# Reading a nanobody interface through side-chain replacements

The nanobody studied here covers a mostly helical surface and an adjoining loop on its target, an Fe/B12 periplasmic-binding domain-containing protein.

Target sequence: MAIYTPGPFRLVTVNNAPERAKYVIGRVIDGLKDRYEIEYVGNCDGPHEVETKVMSLQPDILCCASMWTAEESEGMIETARGIRPNIKTHAIPYGLQVAKGPEAIVEHLKDQIPRLLG

Starting nanobody: QVQLQESGGGLVQPGGSLRLSCAASGFTFQYYVMSWVRQAPGEGREWVSAITGRTQIKYYADSVKGRFTIARDNVKNTLYLLMDSLKSDDTAVYYCARGTIAGDNLEPIKIWGQGTQVTVSS

In silico complex, binder last:
Amino acid sequence: MAIYTPGPFRLVTVNNAPERAKYVIGRVIDGLKDRYEIEYVGNCDGPHEVETKVMSLQPDILCCASMWTAEESEGMIETARGIRPNIKTHAIPYGLQVAKGPEAIVEHLKDQIPRLLG
Amino acid sequence: QVQLQESGGGLVQPGGSLRLSCAASGFTFQYYVMSWVRQAPGEGREWVSAITGRTQIKYYADSVKGRFTIARDNVKNTLYLLMDSLKSDDTAVYYCARGTIAGDNLEPIKIWGQGTQVTVSS
């Protein structure tokens, strides 16, 4: 019997800095590779893209970056859930990258994503 | 407090028309997929139609395509269902719901209105 990591889980971000998103998510995926198979499938530049990107990409995970307020992230999450009811979602705390830098985001997601995936 | 309140139901003859409205409050309406779900006497709930929040993409059950039109006004926080060419099979309580374009499973819908009765009879 082969043993393998769960997945692939298809992940989309909402981040107005897509290259920073790619860097951070790449670090997170690499850090979790022994536990989960995660595929980064796209980014929404903002709330206006969430409906179309979730419909077209059919992700398993939506991750809202730290530049969004709690209210903005709630809206994006509920938009995604209306399209894919079982989607796993996470909103990084507003202001975390500004306060503590991108390494804090990587560590935060390495902690939080396993809690979503179980 | 999140609330949905339907209105516009009534008695109509076959072939007639009605417009249902649903007033929404307590949440940022434009962020949410909204739907209409109906329940005929003695039946389970049947998803009828849904509309996405910002881009307003519209979805319909096969039983109502071409006869029903869903719409929303994100300024007035109101959802609509225009029902044309009504048939006796359309007789049901119609519920406004905050929910999903996935009409095959209603379990994810947690916020419902009280319903408005539509009766199609000669």
């Amino acid at each position: 019997m082969a043993i393998y990591t769960p997945g692939p889980f298809r992940l989309v971000t909402v981040n107005n800095a897509p290259e920073r998103a790619k860097y951070v998510i790449g670090r997170v995926i690499d850090g979790l590779k022994d536990r989960y198979e995660i595929e980064y499938v796209g980014n929404c530049d903002g709330p206006h893209e969430v409906e179309t990107k979730v419909m077209s990409l059919q992700p398993d995970i939506l991750c809202c970056a730290s530049m969004w307020t709690a209210e903005e992230s709630e809206g994006m999450i509920e938009t995604a859930r209306g399209i894919r009811p079982n989607i796993k979602t996470h909103a990084i705390p507003y202001g975390l990258q500004v306060a503590k830098g991108p390494e804090a985001i990587v560590e935060h997601l390495k902690d939080q994503i396993p809690r979503l995936l179980g | 407090q999140v609330q949905l309140q339907e209105s516009g139901g009534g008695l109509v003859q076959p072939g007639g028309s009605l417009r249902l409205s649903c007033a929404a409050s307590g949440f940022t309406f434009q962020y949410y997929v909204m739907s209409w779900v109906r329940q005929a006497p003695g039946e389970g709930r049947e998803w009828v139609s849904a509309i996405t929040g910002r881009t307003q993409i519209k979805y319909y059950a096969d039983s109502v395509k071409g006869r029903f039109t869903i719409a929303r006004d994100n300024v007035k926080n109101t959802l609509y269902l225009l029902m044309d060419s009504l048939k006796s099979d359309d007789t049901a309580v119609y519920y406004c719901a905050r929910g999903t374009i996935a009409g095959d499973n209603l379990e994810p819908i947690k916020i419902w209105g009280q319903g408005t009765q539509v009766t199609v009879s000669s």

On the target, one helical stretch presents P47, H48, E51 and M55. Another presents G75, E78, T79, R81, G82 and I83, followed by P85 in the loop. Numbering is sequential along each chain and follows no antibody scheme.

All structures are computed, and each replacement's effect is judged from the modelled interface rather than measured. Each round modifies the baseline, the best design so far.

## Round 1: T52->K and R54->F

In the binder's CDR2, T52 hydrogen-bonds to target E51, as does the backbone of R54. Replacing both is predicted to destabilize the complex greatly. No reliable binding geometry emerges, so contacts cannot show which replacement is responsible. The starting design remains the baseline.

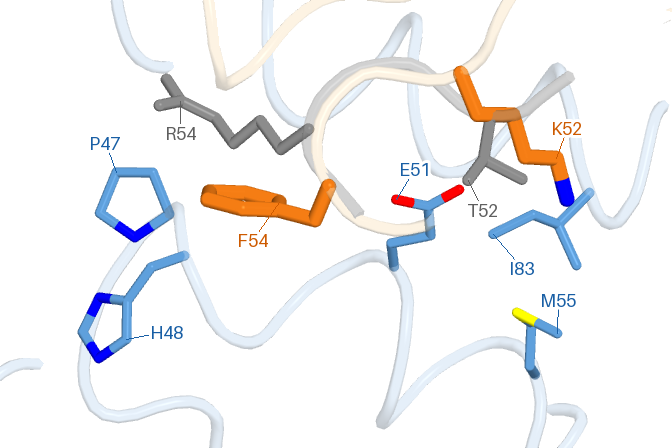
T52->K and R54->F near target P47, H48, E51, M55 and I83, with old side chains gray, new ones orange and target residues blue. These views use one predicted model apiece and draw its polar contacts as dashes; the text goes by what most predictions agree on, which may be fewer bonds.

## Round 2: Y59->M and P108->G

Binder Y59 only grazes target M55, while P108 in CDR3 rests on target P85. The variant ranks far worse and is dropped. Its placement is uncertain, but glycine would leave no side chain to cover P85.

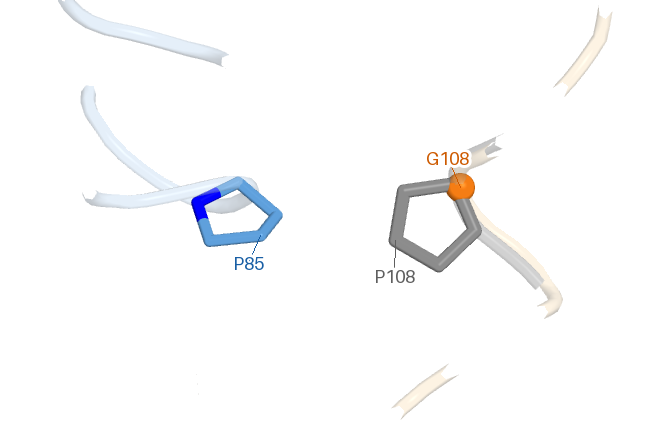
P108->G beside target P85, with the variant overlaid on the earlier design's pose.

## Round 3: I101->V

Binder I101 forms a backbone-to-backbone hydrogen bond with target G82 and leans against target I83. Valine is disfavored by the calculation, so isoleucine stays. Although the new contacts are unresolved, valine has the same backbone groups, which suggests that isoleucine's extra carbon helps it fit against I83.

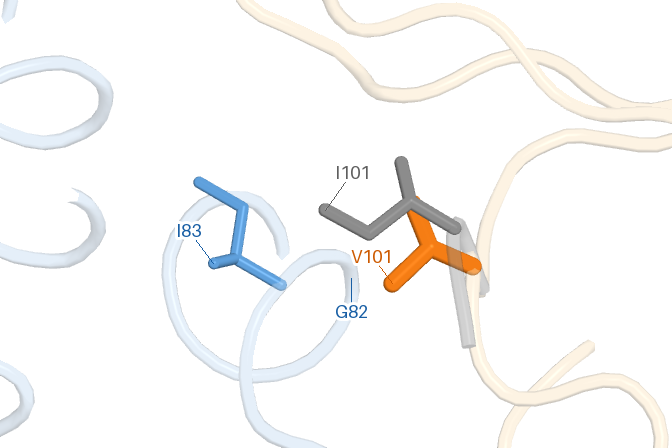
I101->V beside target G82 and I83.

## Round 4: V33->Y and T52->Y

Binder V33 in CDR1 lies against target G82, and binder T52 hydrogen-bonds to target E51. The two tyrosines bring a large predicted loss and are discarded. The model cannot place this variant with confidence. One or both rings may be too bulky to fit so close to the helices.

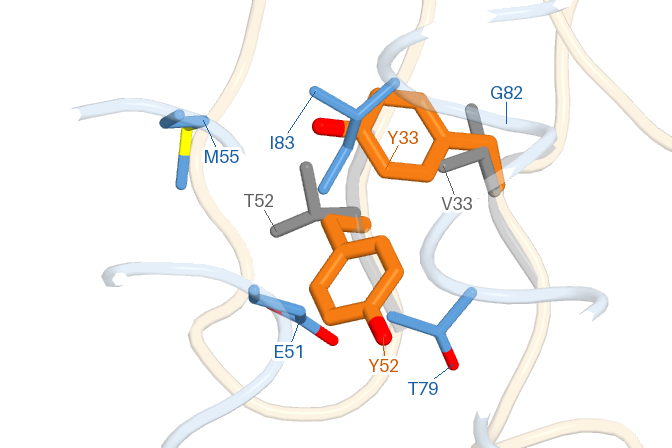
V33->Y and T52->Y overlaid on the earlier pose, with target E51, M55, T79, G82 and I83.

## Round 5: V33->I and P108->L

Binder V33 touches target G82, and binder P108 touches target P85. This pair is predicted to stabilize the complex greatly and becomes the baseline.

I33 reaches target I83 as well as G82, while L108 keeps the P85 contact. Elsewhere, binder Y31 meets target H48, binder Y32 meets target G75, and binder R98 forms a salt bridge with target E78. Binder T52 loses its hydrogen bond to E51. Somewhat larger aliphatic side chains probably seat the nanobody more snugly, though neither replacement is tested alone.

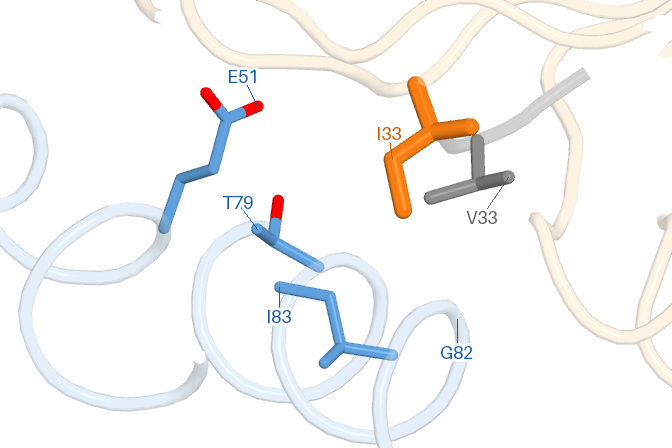
V33->I among target E51, T79, G82 and I83.

## Round 6: Y31->T

Binder Y31 lies against target P47 and H48, and its backbone hydrogen-bonds to target T79. Threonine is predicted to be highly damaging, and tyrosine is retained.

The backbone bond survives, but the P47 and H48 contacts vanish, suggesting that threonine lacks the ring's reach. Binder T52 and T55 gain contacts with target E51, while in CDR3 T100 loses its hydrogen bond to target G82 and A102 leaves target P85.

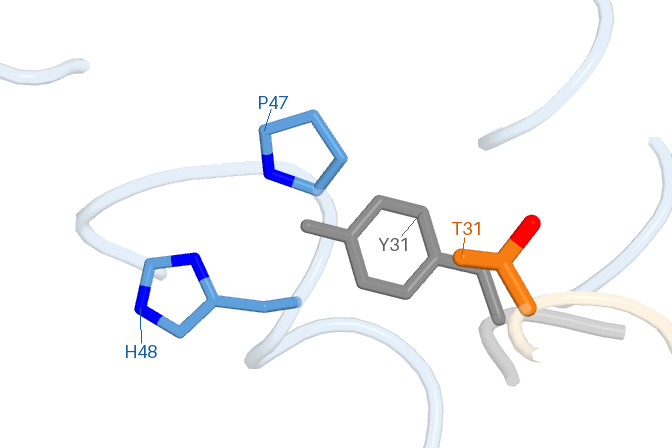
Y31->T beside target P47 and H48.

## Round 7: G53->R and R54->P

Binder G53 and R54 both hydrogen-bond to target E51 through their backbones, and R54 also touches target H48. The calculation strongly disfavors the pair, leaving the baseline unchanged. There is no dependable structure to inspect. However, proline has no amide hydrogen to offer E51, and arginine may crowd the space around position 53.

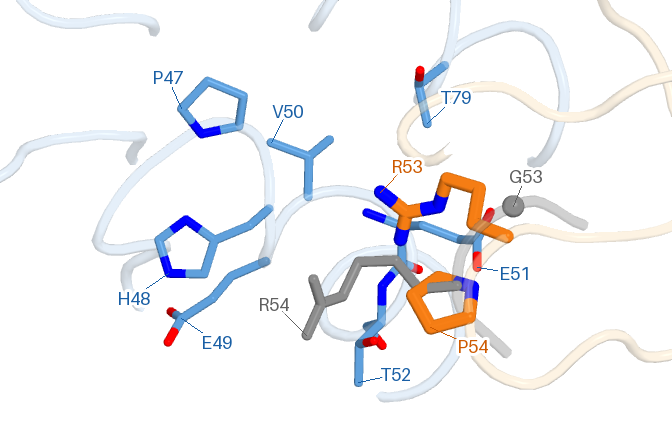
G53->R and R54->P overlaid on the earlier pose, near target residues including P47, H48, E51 and T79.

## Round 8: Y59->D and I101->Y

Binder Y59 brushes target M55, while I101 bonds to the backbone of target G82 and contacts I83. The result is a large predicted loss, and neither replacement is kept. With the binding mode unclear, plausible causes include a charge beside the nonpolar M55 and an oversized ring at position 101.

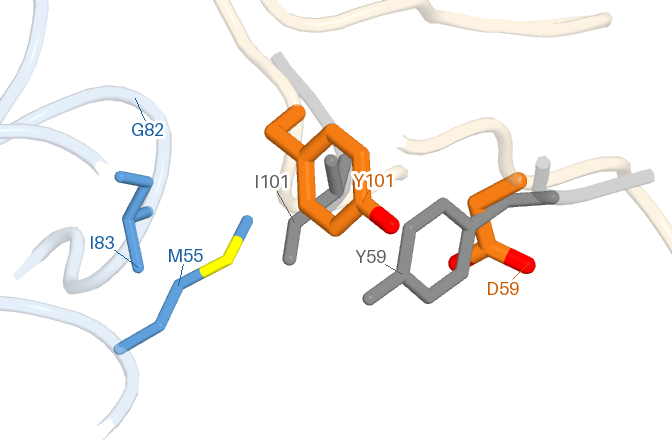
Y59->D and I101->Y with target M55, G82 and I83.

## Round 9: R54->E and L108->G

Binder R54 touches target H48 and bonds to E51 through its backbone, while binder L108 covers target P85. This variant ranks far worse and is set aside.

E54 preserves both interactions, and binder T52 regains its hydrogen bond to E51, but G108 makes no lasting contact with the target. Lost nonpolar packing and a negative charge near E51 could each contribute.

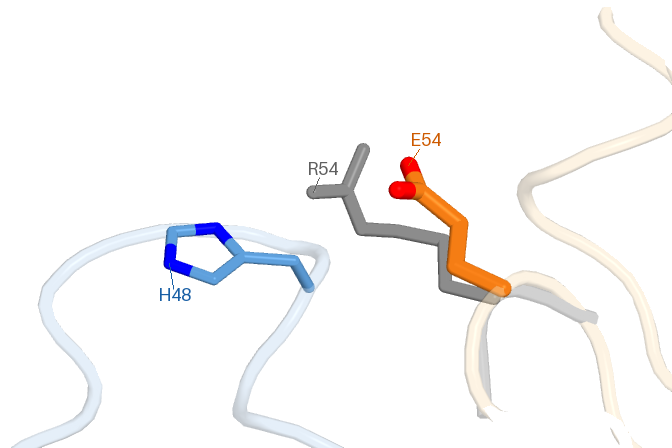
R54->E beside target H48, with the old binder overlaid on the new pose.

## Round 10: G53->T and T100->V

The backbone of binder G53 bonds to target E51. Binder T100 sits against target G82 and hydrogen-bonds to its backbone. Together the replacements are predicted to be very damaging, so the baseline stands. The modelled arrangement is unreliable, but valine lacks the hydroxyl for that hydrogen bond, and a branched residue at 53 may strain CDR2.

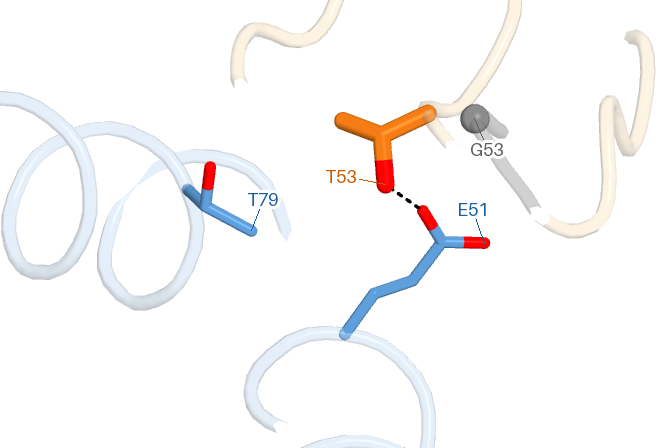
G53->T near target E51 and T79.

## Round 11: R54->E and N105->Q

Binder R54 contacts target H48 and E51, and N105 in CDR3 touches target P85. The pair ranks worse and is not carried forward.

E54 keeps the backbone bond to E51 but loses H48, while Q105 still touches P85. Repulsion between the glutamates is again plausible, although a cost from Q105 cannot be excluded.

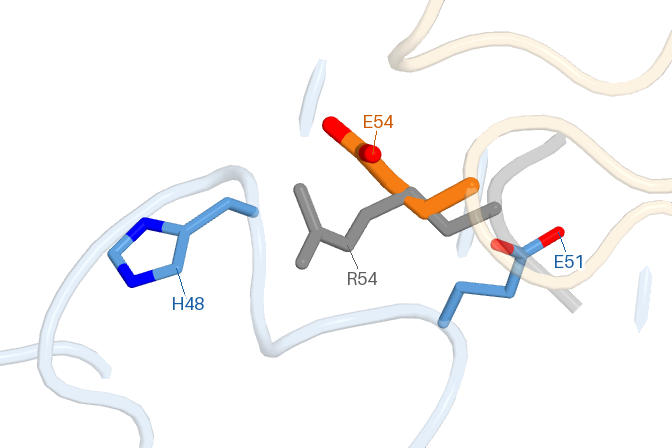
R54->E beside target H48 and E51.

## Round 12: K58->A and G103->P

Neither K58 in the binder's CDR2 nor G103 in CDR3 touches the target consistently. Replacing them is predicted to be advantageous, and both changes join the baseline.

A58 and P103 also lack persistent target contacts, so contacts do not explain the gain. Proline might stiffen CDR3 in a useful shape, but its effect cannot be separated from that of alanine.

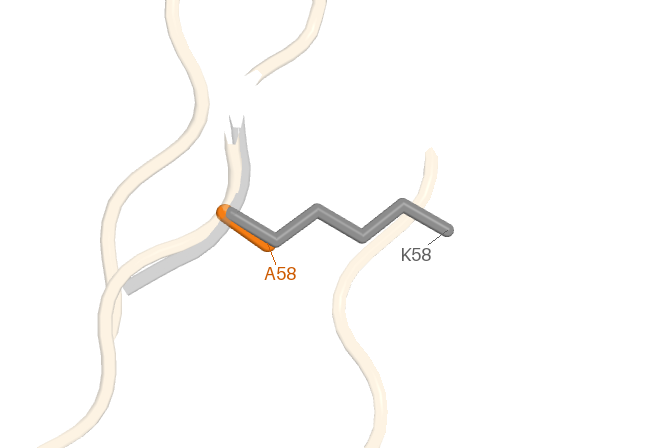
K58->A, with no target residue close enough to be drawn.

## Round 13: Y59->L and T100->N

Binder Y59 skims target M55, and binder T100 rests on target G82 while hydrogen-bonding to its backbone. The variant is strongly disfavored by the calculation and is dropped. No trustworthy pose results. Asparagine is polar but may not reproduce threonine's geometry, and losing Y59 may matter more than its faint contact suggests.

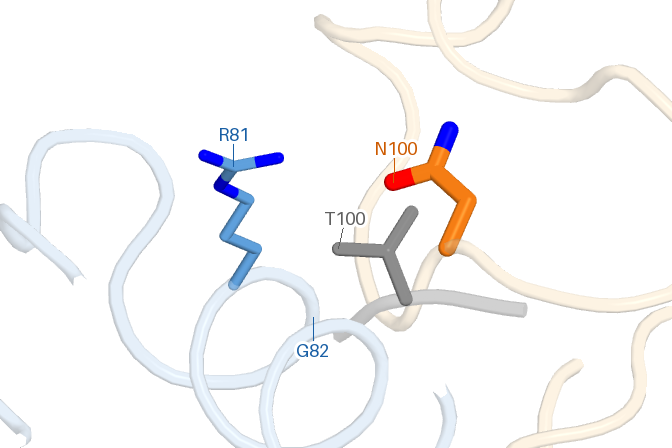
T100->N beside target R81 and G82.

## Round 14: R54->I

In the current baseline, binder R54 lies against target H48 and hydrogen-bonds to that residue's backbone, while its own backbone bonds to target E51. Isoleucine brings a predicted gain and enters the baseline.

I54 gives up H48, keeps the backbone bond and now nestles against E51. Arginine's charge therefore appears dispensable, and a compact nonpolar side chain may fit better along the glutamate's carbon chain.

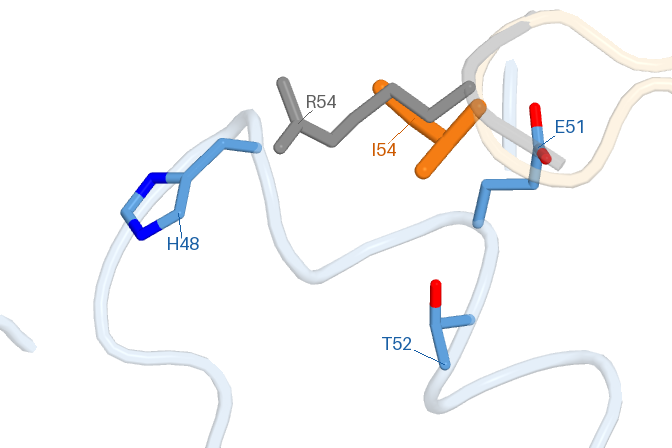
R54->I near target H48, E51 and T52.

## Round 15: R98->G and L108->T

Binder R98 forms a salt bridge with target E78, while L108 contacts target R81 and P85. These replacements are predicted to destabilize the complex severely, and the baseline is kept. The new interface cannot be read with confidence, but glycine cannot form the salt bridge, and threonine offers less nonpolar surface than leucine.

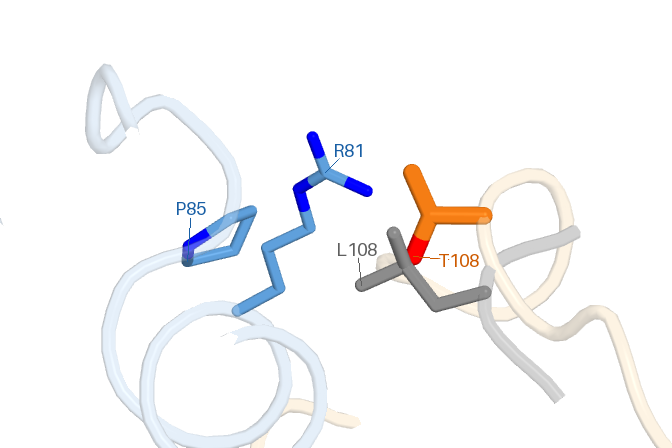
L108->T beside target R81 and P85.

## Round 16: G53->A and I54->F

Binder G53 and I54 make backbone hydrogen bonds to target E51, which the I54 side chain also touches. The variant ranks far worse and is not adopted.

Both bonds persist, and F54 contacts target P47, H48 and E51. Binder T28 gains a hydrogen bond to target E71, and binder I33 reaches target T79. However, binder Y31 loses P47 and H48, and binder T52 loses target M55. Phenylalanine may displace Y31, or alanine may distort the loop. New contacts can come at the expense of existing ones.

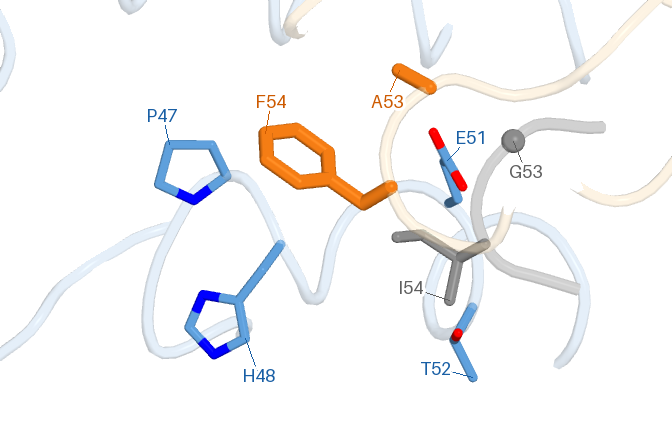
G53->A and I54->F near target P47, H48, E51 and T52.

## The best-ranked design

The round 14 variant is the overall best and ranks far better than the start. It carries V33->I, R54->I, K58->A, G103->P and P108->L.

Final sequence: QVQLQESGGGLVQPGGSLRLSCAASGFTFQYYIMSWVRQAPGEGREWVSAITGITQIAYYADSVKGRFTIARDNVKNTLYLLMDSLKSDDTAVYYCARGTIAPDNLELIKIWGQGTQVTVSS

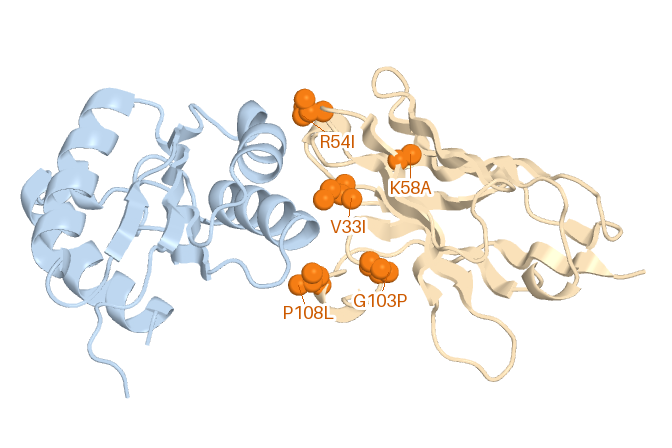
The whole final complex, with the target pale blue, the binder pale orange and side chains that differ from the start as orange spheres.

## What this target wants from a binder

The predictions favor medium-sized aliphatic side chains over target G82, I83 and P85, supplied by binder I33, I101 and L108. They also favor an aromatic Y31 against target P47 and H48, and isoleucine over arginine at binder position 54. Only the preferences at 31, 54 and 101 rest on single replacements.

In the best model, polar contacts frame this packing. The backbone of binder residues 53 to 55 holds target E51, the hydroxyl of binder T100 meets the backbone of target G82, and binder R98 pairs with target E78.

The calculations argue against shrinking binder Y31 or I101. Paired replacements suggest, less directly, keeping binder G53, Y59, R98 and T100. They also suggest avoiding bulky residues at 52, aromatic rings at 33, 54 or 101, glutamate or proline at 54, and glycine or threonine at 108.